Nanobody variants against a Synergistales thioesterase-like protein

The target was a fluoroacetyl-CoA-specific thioesterase-like domain-containing protein from Synergistales, possibly a single domain of it. The site combined helices, strands and loops, with hydrophobic side chains lying among charged ones.

Target sequence: MDFNELFPVGTYRRMVKKVSVSDTVTNRSKALEEFMSTAAFLETMTQLAVEILDHKLPEGFVSVGVRSEVHNLAPAVLGDDVTFTVTVDRVEGNRVVLSMKADDPHGPVATGLQERVVVSTDLLEKRVWERFGGR

Starting nanobody (VHH): QVQLVESGGGMVQPGGSLRLSCAASGFPVINYVLSWVRRAPGKGPEWVSTIVGKEGKTNYADSVKGRFTISRDNAKNTLYLQMNSLKPEDTALYYCAADDLETLDLHWGQGTQVTVSS

A model of the two together, with the target as the first chain:
């Protein structure tokens, strides 16, 4: 099975998100209380990446994030609508690279990149068992 | 080089049986999570069954429970799927998959066609 068939390069998902307090408190700084945090950009990118990939996977398979980057370009403020677009950039075996663009009405506010690998859930359970259970 | 080669597909009448094989090379199958996944014409991939670890724990999709049996022969480095009481809806390209416990690499074969029709 070729994952290029399930989510070919150029596959994307777009979402408009209004910046809320849950997105700004994760800056962990009073000076930044009105701005969307880097952590919130990462969370939103991950949400969209999972929606692109995991809906196409058979039961018992998931994508796992293994590398992420977020580049803050301009402040996105509480109450503003931010348009997120996450796009599949590259598929190599079970490894997928996705990019994020985040724009508000004034222009780009962030970009990002995430690498995910497709694995079975049974493999994840076995790895947890071996790390902590030792059987 | 890790390779998986499926065989044993073919045409069979409803109610018939087939045994699929997946010969693995480049790795010992006991170190992997091994699955069968099928893809019917015009549909997305569907998980069928998995066998895990040295204990050989097995899991099955509800649609095949009681009819299909996954097994492996560690000495021959081969995964099997015994398919009994076959139905037209079992018609699909059947892939074996090997998921590496250490590297997270996931390998697939090219698939073997199973066609159930009268």
């Amino acid at each position: 099975m070729d994952f290029n068939e399930l989510f070919p390069v150029g596959t994307y998902r777009r979402m408009v998100k209004k910046v809320s307090v849950s997105d700004t408190v994760t800056n962990r700084s009073k000076a930044l209380e009105e701005f969307m945090s880097t952590a919130a950009f990462l969370e939103t990118m991950t949400q969209l990446a999972v929606e692109i990939l995991d809906h196409k996977l058979p039961e018992g398979f998931v994508s796992v994030g293994v590398r992420s980057e977020v580049h803050n370009l301009a402040p996105a403020v509480l109450g503003d609508d931010v348009t997120f677009t996450v796009t599949v950039d590259r598929v190599e075996g079970n490894r997928v690279v996705l990019s994020m663009k985040a724009d508000d009405p004034h222009g780009p506010v962030a970009t990002g990149l995430q690498e995910r690998v497709v694995v079975s859930t049974d493999l994840l359970e076995k790895r947890v068992w071996e790390r902590f259970g030792g059987r | 080089q890790v390779q998986l080669v499926e065989s044993g597909g073919g045409m069979v009448q409803p109610g018939g049986s087939l045994r699929l094989s997946c010969a693995a090379s480049g790795f010992p199958v006991i170190n992997y999570v091994l699955s069968w996944v099928r893809r019917a014409p015009g549909k997305g991939p569907e998980w069928v069954s998995t066998i895990v670890g040295k204990e050989g724990k097995t899991n099955y999709a509800d649609s095949v429970k009681g009819r299909f049996t996954i097994s492996r022969d560690n000495a021959k480095n081969t995964l099997y799927l015994q398919m009994n009481s076959l139905k037209p809806e079992d018609t699909a390209l059947y892939y074996c998959a090997a998921d590496d416990l250490e590297t997270l690499d996931l390998h697939w074969g090219q698939g073997t066609q199973v066609t159930v029709s009268s």

Residues are numbered sequentially along each chain, without an antibody numbering scheme. The binder's framework covered target Met1, Phe3 and Phe61, while its CDR1 and CDR2 loops met the target helix carrying Asp122, Leu123 and Lys126. CDR3 reached that helix, target Asn94 and Arg95, and the target strand from Val117 to Ser120. All structures and outcomes here are computed predictions, plausible but untested by experiment.

Each mutant was compared with the parent sequence, meaning the best design up to that point, initially the starting nanobody. All mutations were in the binder.

1. E55W+L104Y was expected to hurt binding. In CDR3, Leu104 had rested against target Val117, Val119 and Arg127, with a backbone hydrogen bond to Asn94, while Glu55 in CDR2 had only grazed target Lys126. A bulky aromatic ring may have fitted poorly in the leucine's place, but the mutant could not be positioned reliably, and either mutation could have been responsible.

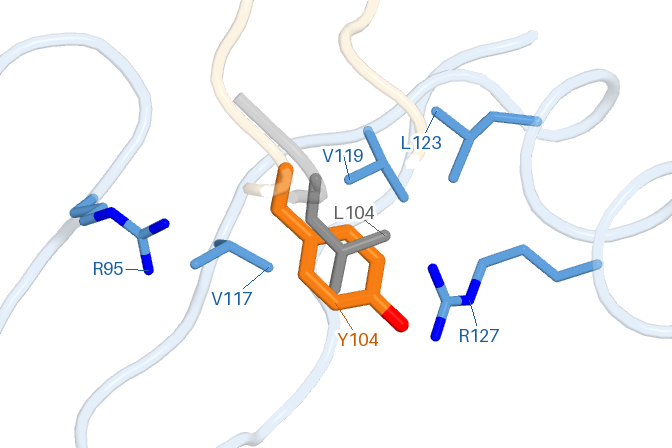
L104Y beside target Val117, Val119 and Arg127, with the old side chain gray, the new one orange and target residues blue. These views use one predicted model apiece and draw its polar contacts as dashes; the description keeps to bonds found in a majority of the models.

2. With L101T+L104T, computed binding went down. Binder Leu101 had lain against target Leu123 and Lys126, and binder Leu104 against the strand valines. Threonine is shorter and more polar than leucine, so both CDR3 positions may have lost hydrophobic contact, although no dependable structure was available to show this.

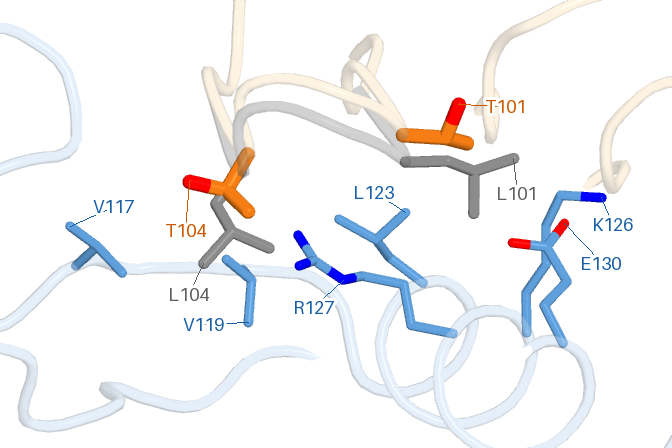
L101T+L104T near target Val117, Val119, Leu123 and Lys126.

3. L104Y+L106V weakened the modelled interaction. In the parent sequence, Leu106 of CDR3 sat among target Phe3, Phe61, Asn94 and Val118. Valine may have been too short to fill this largely nonpolar patch, or tyrosine too large at position 104. The mutant's own contacts remained uncertain.

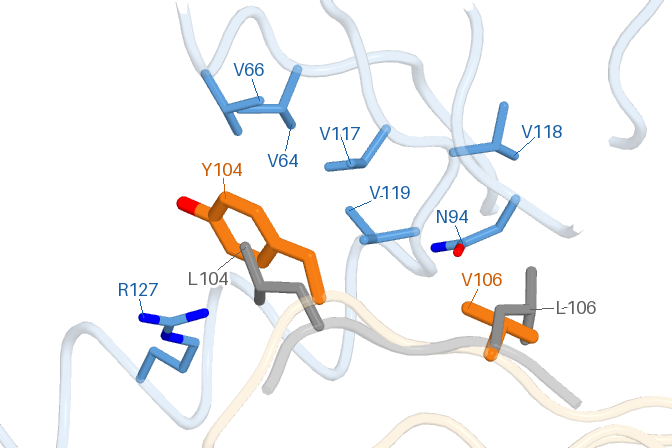
L104Y+L106V with target Asn94, Val117, Val118 and Val119.

4. Computed binding fell for D99Y+L104Y. Asp99 in CDR3 had hydrogen-bonded to the backbone and side chain of target Ser120 and touched Leu123. A tyrosine would probably struggle to reproduce that compact polar arrangement. However, the binding geometry was unresolved, and the effect could not be separated from that of L104Y.

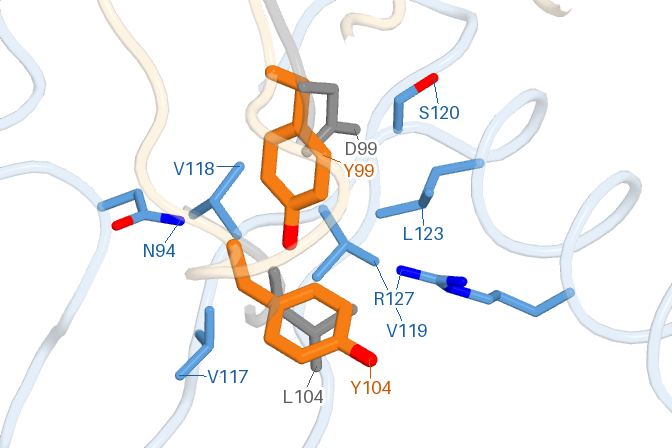
D99Y+L104Y alongside target Val117, Val119, Ser120 and Leu123.

5. D99Y+L106I was expected to hurt. Tyrosine again put the hydrogen bonds to target Ser120 at risk, while isoleucine preserved the hydrophobicity facing target Phe3 and Phe61 but branched closer to the binder's backbone. Either change in shape could have disturbed the fit. No trustworthy complex emerged, and the starting nanobody remained the parent sequence.

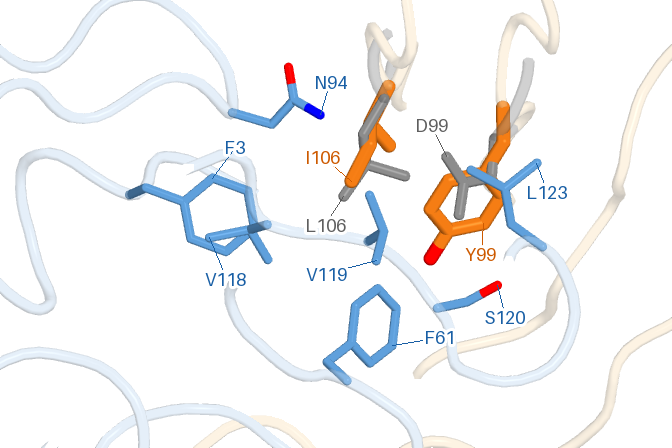
D99Y+L106I near target Phe3, Phe61, Ser120 and Leu123.

6. With D99Q+L104Q, the modelled interaction got stronger. Binder Gln99 hydrogen-bonded to the backbone of target Val118 as well as Ser120, gave up the bond to the serine side chain, and lay against Val119 and Leu123. Glutamine is longer than aspartate and both donates and accepts hydrogen bonds, which plausibly suited an exposed strand backbone. Binder Gln104 kept the backbone bond to target Asn94, exchanged contact with Val117 for Leu123, and added a hydrogen bond to Arg127. Some packing on the target helix was lost elsewhere, but both mutations were carried forward.

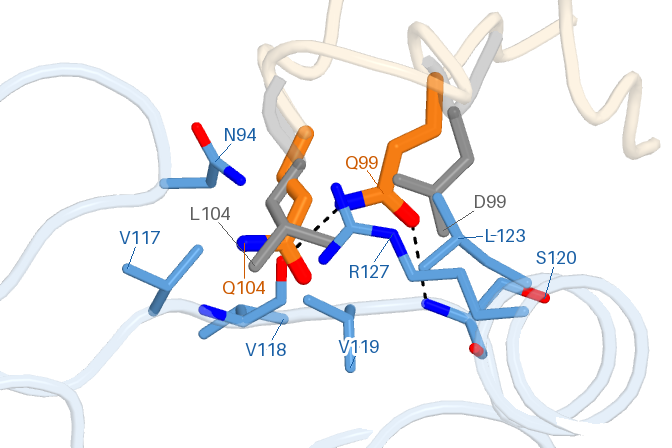
D99Q+L104Q with target Val118, Val119, Ser120, Leu123 and Arg127.

7. T50H+D105E sent computed binding down sharply. His50 in CDR2 touched and hydrogen-bonded to target Asp122, as threonine had. In CDR3, however, Asp105 had formed a salt bridge with target Arg95, whereas Glu105 merely brushed target Asn94, suggesting that the length of the acid mattered as well as its charge. The salt bridge from binder Lys57 to target Glu125 also disappeared amid other shifts, so the larger histidine may have contributed by displacing CDR2.

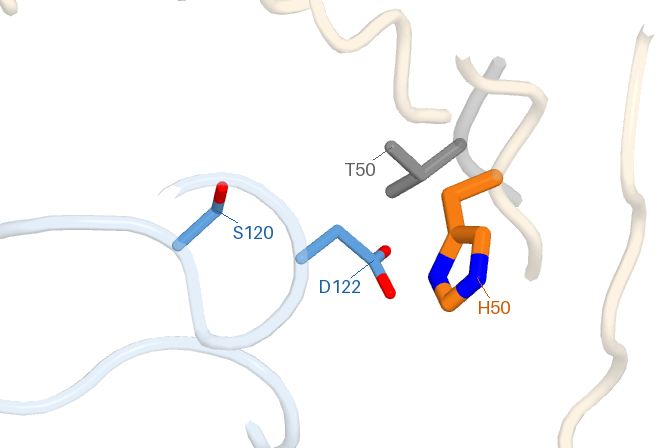
T50H next to target Ser120 and Asp122.

8. The modelled interaction became much weaker with N59Y+D100V. Binder Asn59 in CDR2 had made only slight contact with target Asp122, as had binder Asp100 in CDR3 with target Leu123. The mutant had no reliable placement, and these marginal contacts did not explain so large a loss.

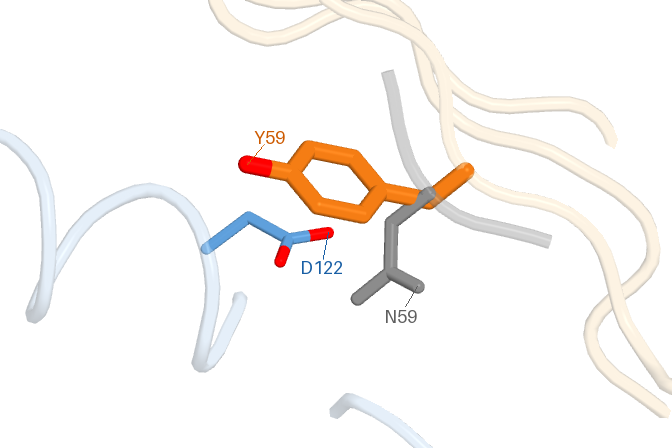
N59Y beside target Asp122.

9. V33Y+Q104W was expected to hurt greatly. Val33 in CDR1 had touched target Leu123, and binder Gln104 had fitted against target Val119, Leu123 and Arg127. Large rings at both positions may have crowded the same part of the helix, besides removing the glutamine that bonded to Arg127. The mutant's structure was too uncertain to confirm this.

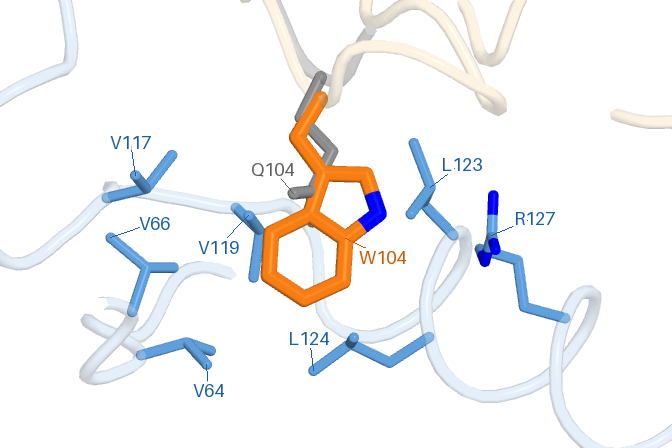
Q104W among target Val117, Val119, Leu123 and Arg127.

10. Computed binding went up with V33A+Q104L. Binder Ala33 still reached target Leu123 despite its smaller size. The restored Leu104 lost glutamine's hydrogen bond to target Arg127 but regained contact with Val117, a natural partner for an aliphatic side chain. Elsewhere, binder Asn59 and Leu101 gained packing on target Asp122 and Leu123 respectively, while other contacts with that helix were lost. Neither mutation could be credited alone, and both entered the parent sequence, which retained Gln99.

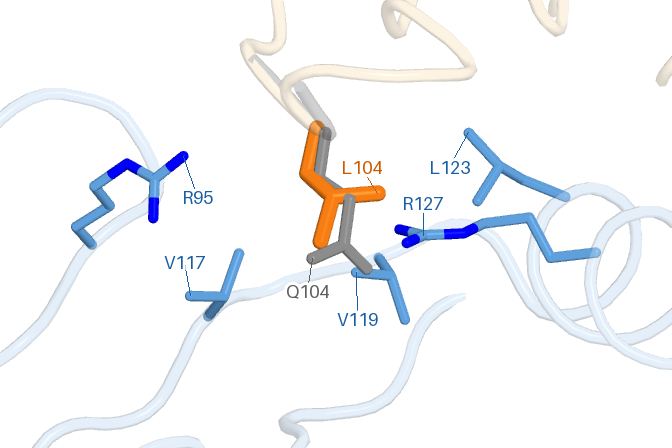
Q104L with target Val117, Val119, Leu123 and Arg127.

11. Q99I+T103Y made the modelled interaction far weaker. Binder Gln99 had bonded to the backbone of target Val118 and Ser120, and Thr103 in CDR3 had made a backbone hydrogen bond with target Arg95. An isoleucine side chain cannot form hydrogen bonds, which offered a likely reason for the loss. Without a credible complex, a contribution from the bulky tyrosine could not be excluded.

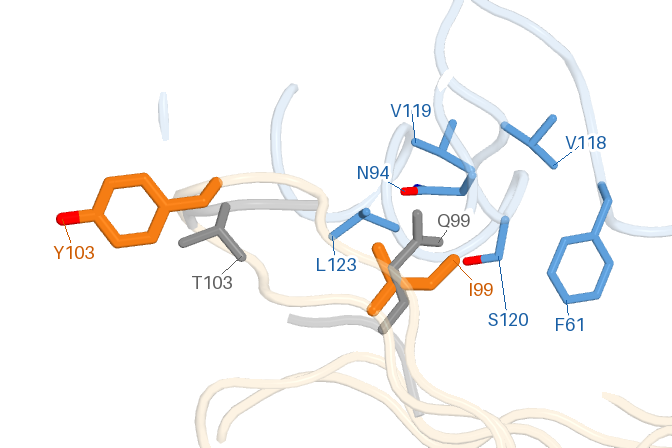
Q99I+T103Y near target Asn94, Val118, Val119 and Ser120.

12. N31D+L101E was expected to help. Where binder Leu101 had touched target Leu123, Glu101 kept that contact, lay along target Lys126 and formed a salt bridge with it. Glutamate seemed well matched here, offering methylene groups to the leucine and a negative charge to the lysine. Meanwhile, binder Glu55 lost its own salt bridge to that lysine, and binder Leu104 lost contact with target Leu123. Position 31 in CDR1 had no persistent target contact before or after, so L101E was the likelier cause, although it was not tested alone. Both mutations were kept.

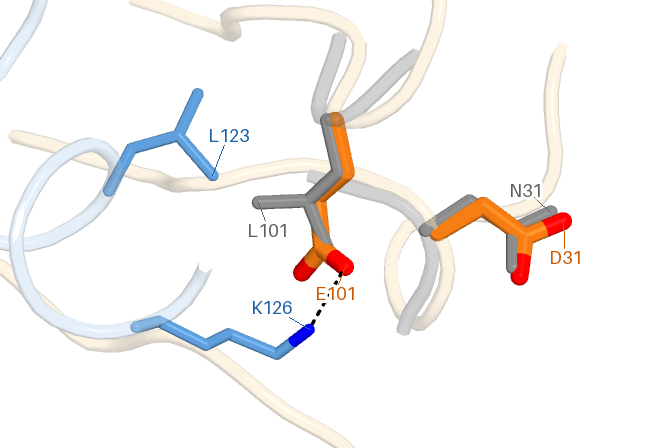
N31D+L101E shown with target Leu123 and Lys126.

13. For Q99I+L106D, computed binding dropped steeply. Isoleucine removed the amide that had bonded to the target strand. Binder Leu106 had nestled against target Phe3 and Phe61, where burying a charged aspartate would probably be costly. Both explanations rested on the parent sequence's contacts, because the mutant's position on the target was unclear.

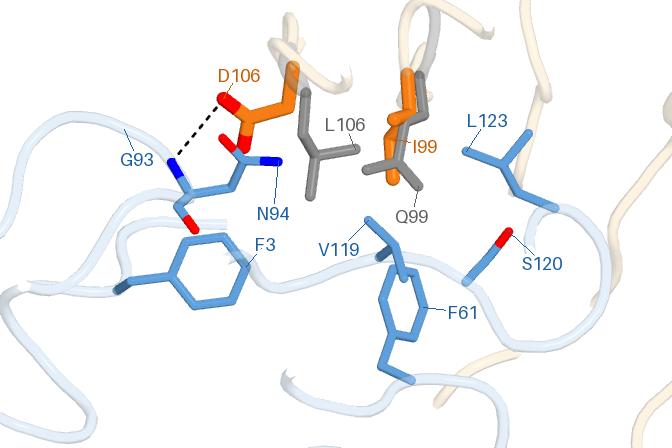
Q99I+L106D near target Phe3, Phe61, Asn94 and Ser120.

14. D100L+E101F gave a weaker modelled interaction. Binder Leu100, like the aspartate before it, scarcely reached target Leu123. Binder Phe101 spread across target Leu123, Lys126, Arg127 and Glu130 and made a backbone hydrogen bond to Arg127, but the salt bridge with Lys126 was gone. So was the backbone bond between binder Leu106 and target Asn94. Broader packing apparently did not make up for these polar interactions.

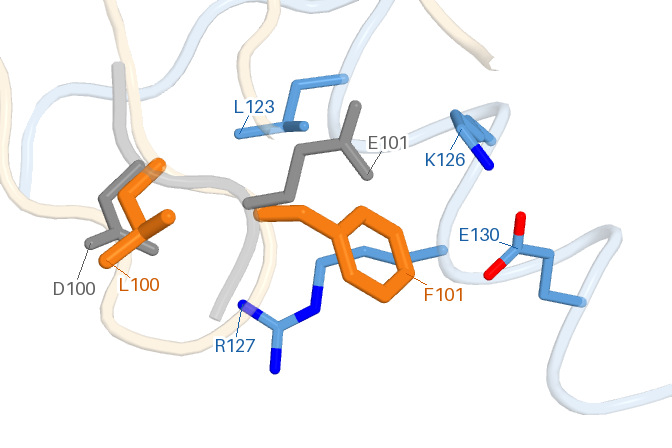
D100L+E101F beside target Leu123, Lys126, Arg127 and Glu130.

15. T103Y+L104I lowered computed binding. Binder Tyr103 only skimmed target Arg95, losing the backbone hydrogen bond present with threonine. Binder Ile104 kept the contacts with target Asn94 and Val119 and added Val117. This pointed to the tyrosine as the more probable cause, though the mutations were not separated, and neither was retained.

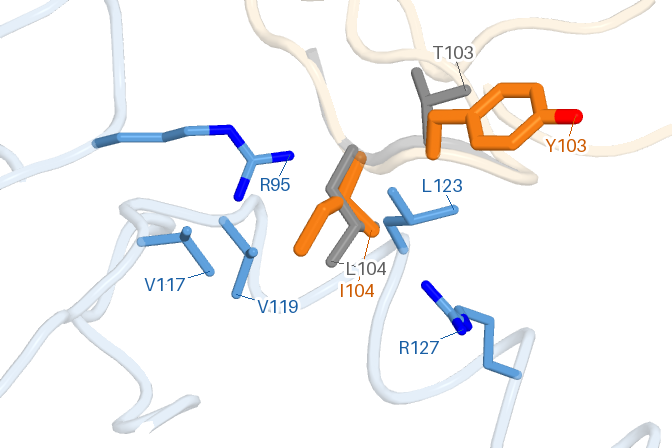
T103Y+L104I with target Arg95, Val117 and Val119.

The best design overall was mutant 12, which differed from the starting nanobody by N31D+V33A+D99Q+L101E. Its computed binding was far better than at the start, and its interface was predicted with moderate confidence.

Final sequence: QVQLVESGGGMVQPGGSLRLSCAASGFPVIDYALSWVRRAPGKGPEWVSTIVGKEGKTNYADSVKGRFTISRDNAKNTLYLQMNSLKPEDTALYYCAAQDEETLDLHWGQGTQVTVSS

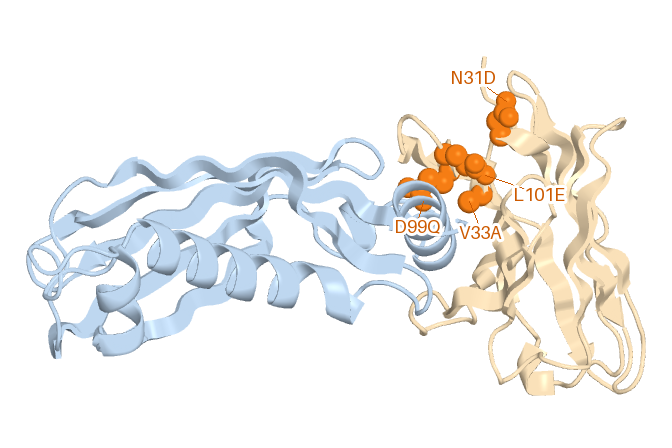
The whole final complex, with the target pale blue, the binder pale orange and the side chains that differ from the start as orange spheres.

The predictions favored a binder whose CDR3 matched both the target's backbone and its side chains. The preferred combination had glutamine at 99 to bond with the backbone of target Val118 and Ser120, glutamate at 101 for target Lys126, and threonine at 103 and aspartate at 105 for target Arg95. Leucine at 104 covered target Val119, though glutamine there also appeared in an improved design, and leucine at 106 met target Phe3 and Phe61. Around this core, a small residue at 33 touched target Leu123, CDR2 engaged target Asp122, Glu125 and Lys126, and the framework supplied hydrophobic packing and a salt bridge from binder Arg39 to target Glu5.

The predictions disfavored mutants with aromatic rings at binder positions 33, 103 or 104, tyrosine or isoleucine at 99, a charged or beta-branched residue at 106, or broken salt bridges to target Arg95 and Lys126. Because mutations were always made in pairs, these preferences were better supported for the combinations than for any single position.